The starting design is a 74-residue minibinder that lies against a glycine-rich loop of its target, a DUF3304 domain-containing protein.

Target sequence: MLGLLASFAIATTGGCMAHTLTVDVVVFNYTPKALADIWVQDHYVGGFVQEYGPGGTGGGIYCCIEVKPGPTHVRWEYDRSPSDTRPDELFKRDVIGVIPKPHGAYKYLGVHIYPDDHVEFTLSRDIPDEKKERRCTDGECS

Starting design: MRLSASARPKDGYIIASIRDKNGKVIDTITVKKNDDDTWHIYLTLIDPDTGKPVDVEVIIIVKNGKPYAKVEPL

Residues below are the binder's unless marked as the target's. Ala7 and Ala69 make backbone hydrogen bonds to that loop, while Tyr68 rests against it. Lys70 forms a salt bridge with target Asp24, and Arg2 and Arg19 lean on target Tyr44 and Phe48, respectively. All structures and binding changes here come from computation, with no measurement to confirm them.

## Variant 1

Problem: Does binding get worse or better with Arg2→Glu and Lys70→Met?

Solution: Much worse, the prediction says. No reliable pose emerges. Glutamate reverses the charge beside target Tyr44, and methionine cannot form the salt bridge to target Asp24; either could matter. The start remains the working design.

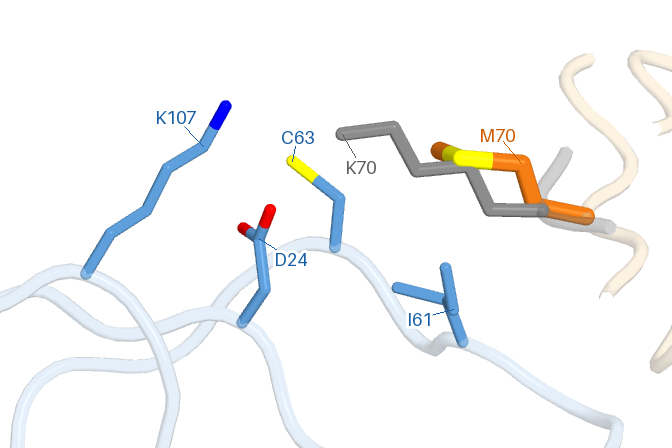
Lys70→Met (old side chain gray, new orange) with target Asp24, Ile61, Cys63 and Lys107 (blue). Each close-up shows one of several predicted models, with close polar atoms joined by dashes; the text counts only contacts that most of the models share.

## Variant 2

Problem: True or false: Lys21→Tyr with Lys70→Gly strengthens binding.

Solution: False; predicted binding weakens. Lys21 only grazes the target, whereas Lys70 has a salt bridge to lose. Glycine may also loosen strand 6, but the new pose is too uncertain to tell.

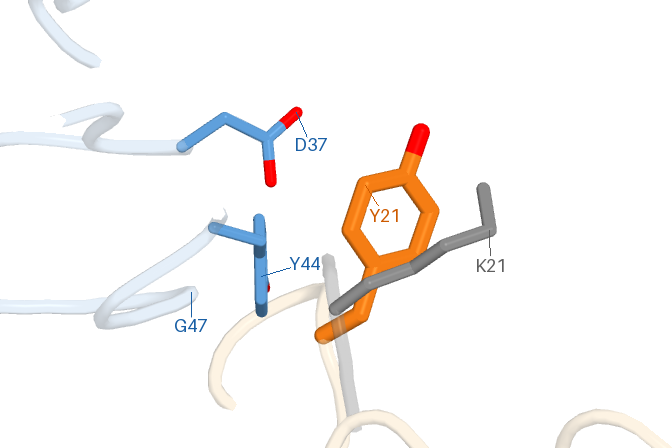
Lys21→Tyr with target Asp37, Tyr44 and Gly47.

## Variant 3

Problem: Does Ala7→Tyr raise, lower or preserve binding?

Solution: It lowers predicted binding sharply. Ala7, on strand 1, bonds backbone to backbone with target Gly59. The variant cannot be placed confidently, suggesting that so close an approach leaves no room for a ring.

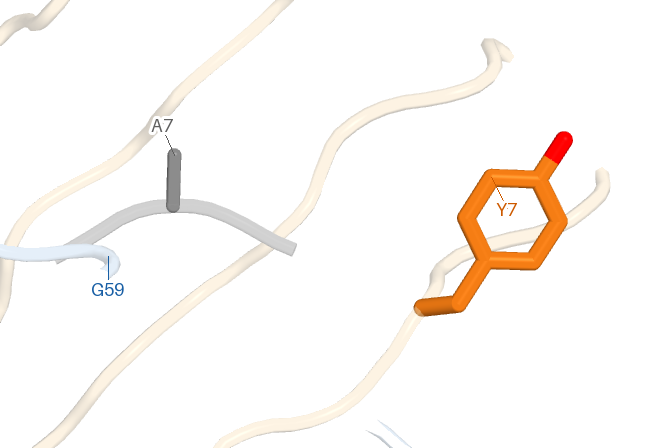
Ala7→Tyr, laid onto the earlier pose, with target Gly59.

## Variant 4

Problem: Would you keep or drop Arg19→Tyr with Ala69→Tyr?

Solution: Drop it; modelled binding suffers badly. Arg19 normally rests on target Phe48, and Ala69 pairs with the backbone of target Gly59 and Ile61. Added bulk may disrupt that pairing, though no dependable pose shows this.

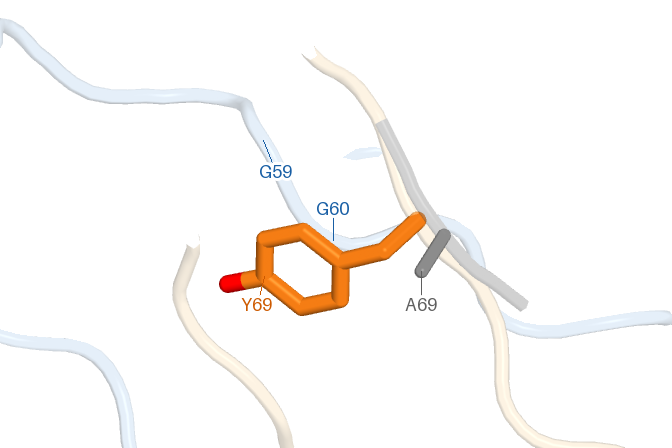
Ala69→Tyr with target Gly59 and Gly60.

## Variant 5

Problem: Is binding worse or better with Ala7→Leu and Asp20→Ile?

Solution: Worse, by prediction, and the pose is uncertain. Asp20 only brushes target Gly47. Leucine may crowd the backbone bond to target Gly59, as suspected for tyrosine.

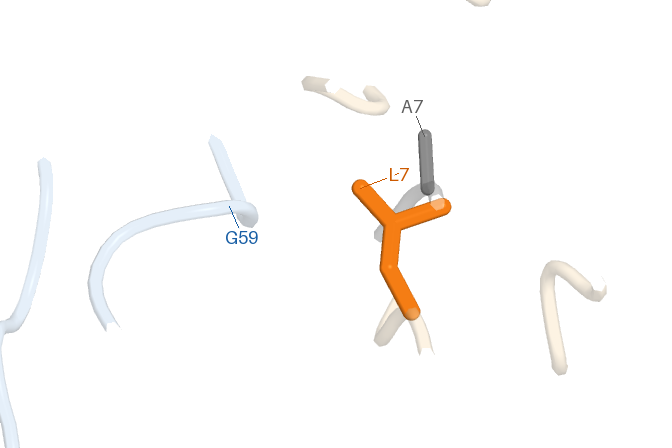
Ala7→Leu with target Gly59.

## Variant 6

Problem: True or false: Glu72→Ile strengthens binding.

Solution: True, computed binding improves, and this becomes the working design. Isoleucine touches target Cys63 less than glutamate does, while Arg2 gains contact with target Trp39. The local contacts do not explain the gain; perhaps a β-branched residue steadies strand 6.

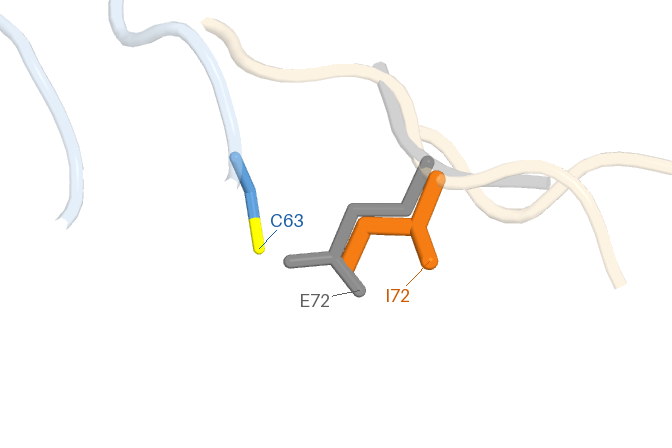
Glu72→Ile with target Cys63.

## Variant 7

Problem: Do Ala7→Met and Tyr68→Ile raise, lower or preserve binding?

Solution: They greatly lower expected binding. No trustworthy pose remains. The pair enlarges position 7 and removes the ring lying on target Gly59, Ile61 and Ile127, so both crowding and lost packing are plausible.

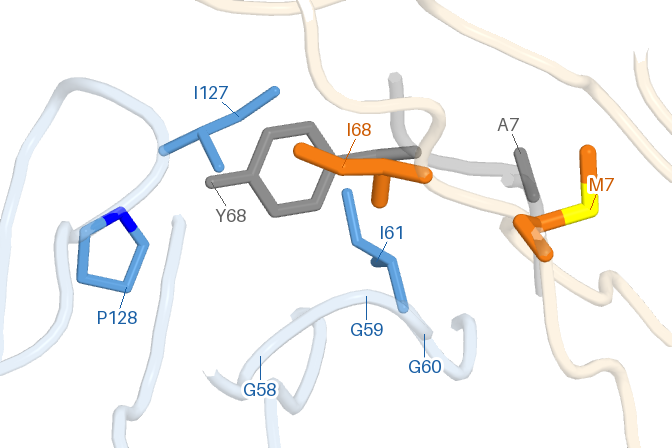
Tyr68→Ile and Ala7→Met with target Gly59, Ile61 and Ile127.

## Variant 8

Problem: Would you keep or drop Arg2→Pro?

Solution: Drop it; predicted binding falls steeply. This loop position keeps its contact with target Tyr44 but loses target Trp39. Proline's short reach or constrained backbone may suit the loop poorly.

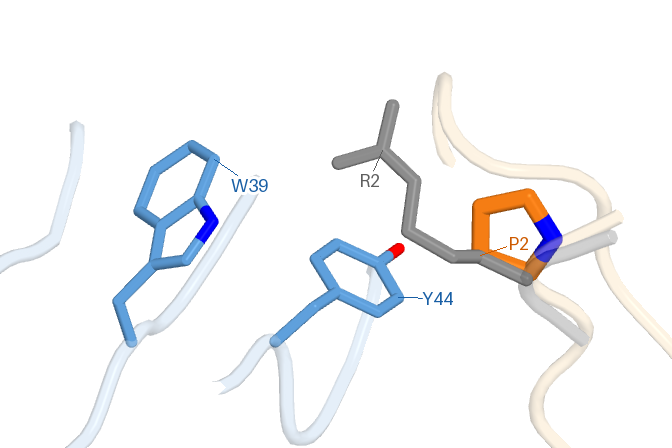
Arg2→Pro with target Trp39 and Tyr44.

## Variant 9

Problem: Does binding get worse or better with Lys21→Glu and Lys70→Met?

Solution: Far worse, as modelled. Met70 lies against target Ile61 and Cys63 and avoids the like charge of target Lys107, but forfeits the bridge to target Asp24. Glu21 brings negative charge near target Asp37, and Arg2 loses target Trp39. Both charge changes may hurt.

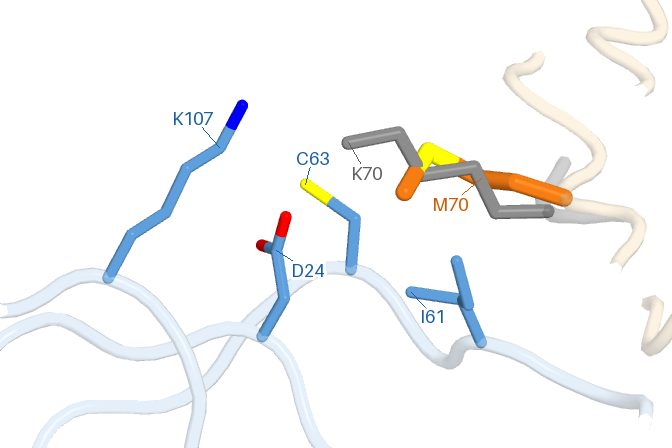
Lys70→Met with target Asp24, Ile61, Cys63 and Lys107.

## Variant 10

Problem: True or false: Ile61→Trp with Lys66→Asn strengthens binding.

Solution: False; computed binding gets much weaker, without a credible pose. The binder's Ile61 normally meets target Ile127, and Lys66 hydrogen-bonds to the backbone of target Thr57. Tryptophan may be too large, or asparagine too short.

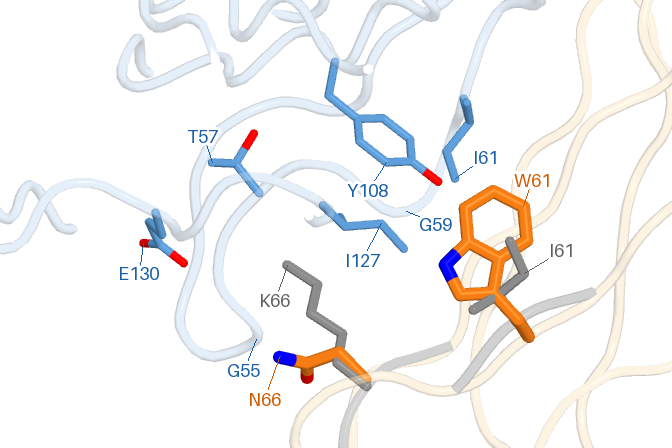
Lys66→Asn and Ile61→Trp, laid onto the earlier pose, with target Thr57, Ile127 and Glu130.

## Variant 11

Problem: Do Ala7→Tyr and Lys70→Glu raise, lower or preserve binding?

Solution: They lower predicted binding severely, leaving the pose unresolved. Glutamate would probably repel target Asp24, but Tyr7 is already damaging alone, so the cost of the charge reversal is unknown.

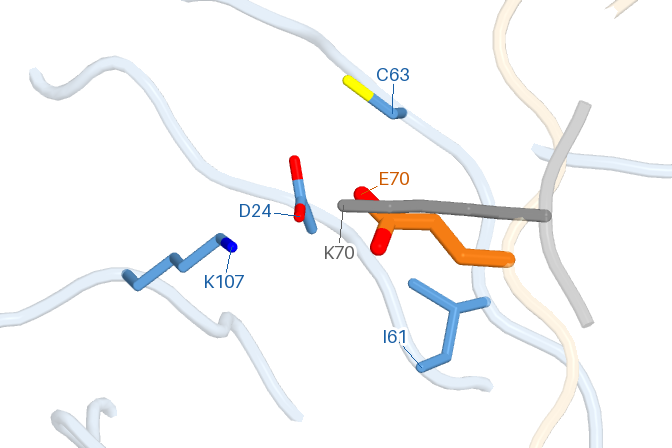
Lys70→Glu with target Asp24, Ile61, Cys63 and Lys107.

## Variant 12

Problem: Would you keep or drop Asn22→Gly with Tyr68→Trp?

Solution: Keep it; modelled binding improves greatly, and both mutations join the working design. Trp68 retains tyrosine's contacts and adds target Val26, Phe28, Gly58 and Gly60. Its broader ring seems suited to covering exposed glycine backbone while reaching hydrophobic side chains.

Where Asn22 only skims target Gly47, Gly22 makes a backbone hydrogen bond to target Asp37, perhaps because glycine lets the loop turn more freely. Lys66 also gains target Gly58, while Arg2 loses target Trp39, evidently a dispensable contact. Neither mutation can take sole credit.

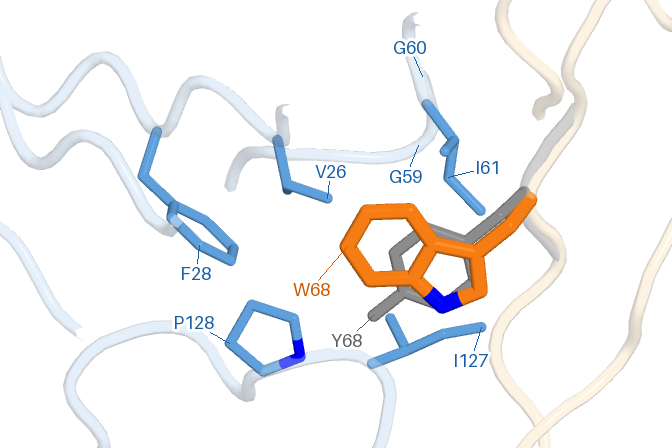
Tyr68→Trp with target Val26, Phe28, Gly59, Ile61 and Ile127.

## Variant 13

Problem: Is binding worse or better with Arg2→Phe and Arg19→Pro?

Solution: Much worse, by prediction. Phe2 scarcely reaches target Tyr44. Pro19 still meets target Phe48 but may distort strand 2, and Gly22 loses its bond to target Asp37. A salt bridge gained between Lys66 and target Glu130 does not compensate.

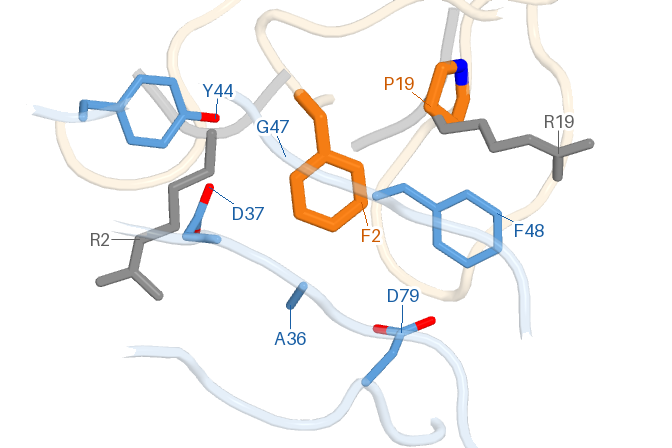
Arg2→Phe and Arg19→Pro, with the old binder laid onto the new pose, beside target Asp37, Tyr44 and Phe48.

## Variant 14

Problem: True or false: Met1→Ile with Arg2→Tyr strengthens binding.

Solution: False; expected binding is far weaker. Neither residue at position 1 touches the target steadily, while Tyr2 gives up most of arginine's contact with target Tyr44. That makes position 2 the likelier cause.

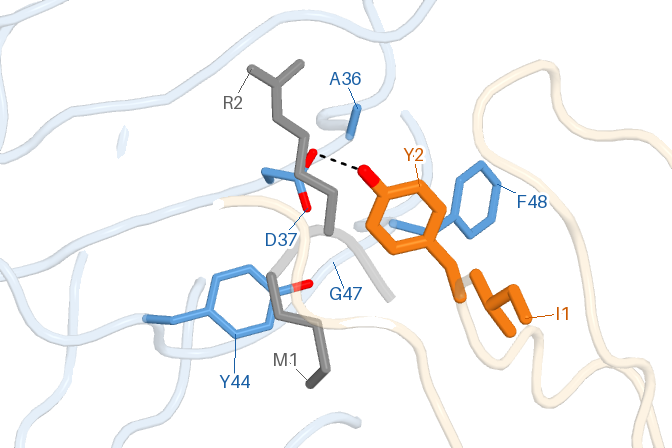
Arg2→Tyr and Met1→Ile, with the old binder laid onto the new pose, beside target Asp37, Tyr44 and Phe48.

## Variant 15

Problem: Do Ala5→Leu and Lys21→Glu raise, lower or preserve binding?

Solution: They lower computed binding sharply. With no reliable pose, the reasons are guesses: leucine may crowd the target's glycine-rich loop, which Ala5 grazes, or glutamate may repel target Asp37.

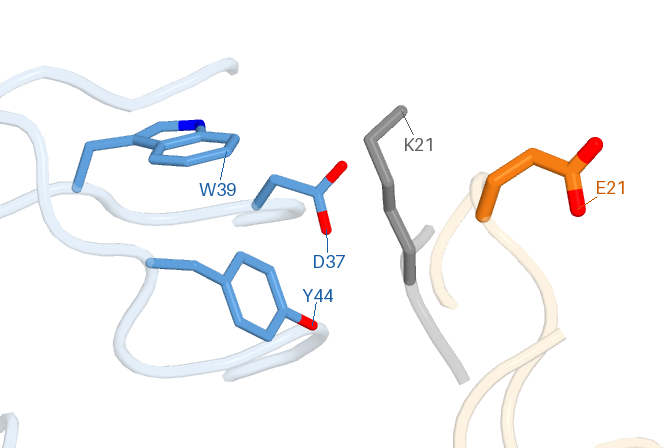
Lys21→Glu, laid onto the earlier pose, with target Asp37, Trp39 and Tyr44.

## Variant 16

Problem: Would you keep or drop Arg2→Tyr with Ala69→Leu?

Solution: Drop it; predicted binding suffers heavily, and the placement is doubtful. Tyr2 may again sit poorly on target Tyr44, while leucine may obstruct backbone pairing with target Gly59 and Ile61.

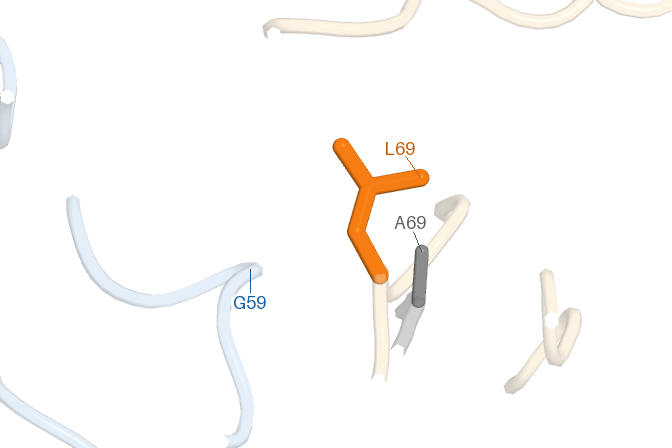
Ala69→Leu with target Gly59.

## Variant 17

Problem: Does binding get worse or better with Arg2→His and Ser6→Asn?

Solution: Better, the prediction says, so both are kept. His2 stays against target Tyr44, where its compact, polar ring may fit better than phenylalanine or tyrosine. Asn6 brushes target Gly59 and Gly60, as serine does, and now also target Phe48. These small differences do not reveal which mutation helps.

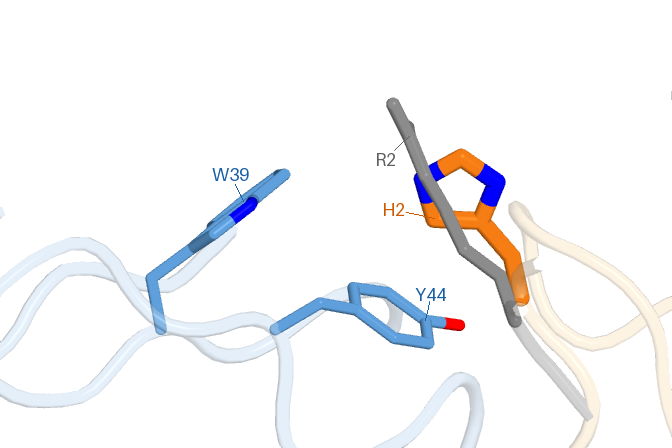
Arg2→His with target Trp39 and Tyr44.

## What this target wants

The best design is variant 17, which carries Arg2→His, Ser6→Asn, Asn22→Gly, Tyr68→Trp and Glu72→Ile and is predicted to bind far better than the start.

Final design: MHLSANARPKDGYIIASIRDKGGKVIDTITVKKNDDDTWHIYLTLIDPDTGKPVDVEVIIIVKNGKPWAKVIPL

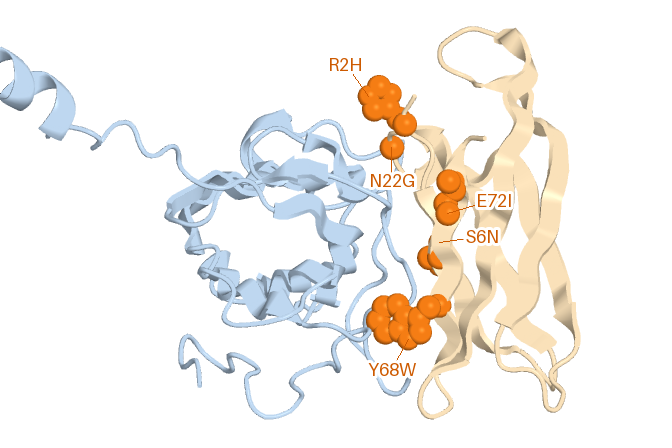
The final complex, with the target pale blue, the binder pale orange and side chains that differ from the start as orange spheres.

The predictions favor close backbone pairing with the target's glycine-rich loop, with small alanines at positions 7 and 69. Alongside, they favor a broad aromatic at 68, where tryptophan spans that loop and target Val26, Phe28 and Ile127.

Around this core, they favor keeping Lys70 for target Asp24, Lys66 for target Thr57, Ile61 for target Ile127 and Arg19 for target Phe48. Histidine or arginine suits position 2 against target Tyr44, glycine suits 22, and isoleucine suits 72. Most of these preferences rest on paired mutations; only the gain from Ile72 is isolated.

The predictions disfavor bulk at 7 and 69, loss of the ring at 68 or the positive charge at 70, glutamate at 21, and proline or large aromatics at 2.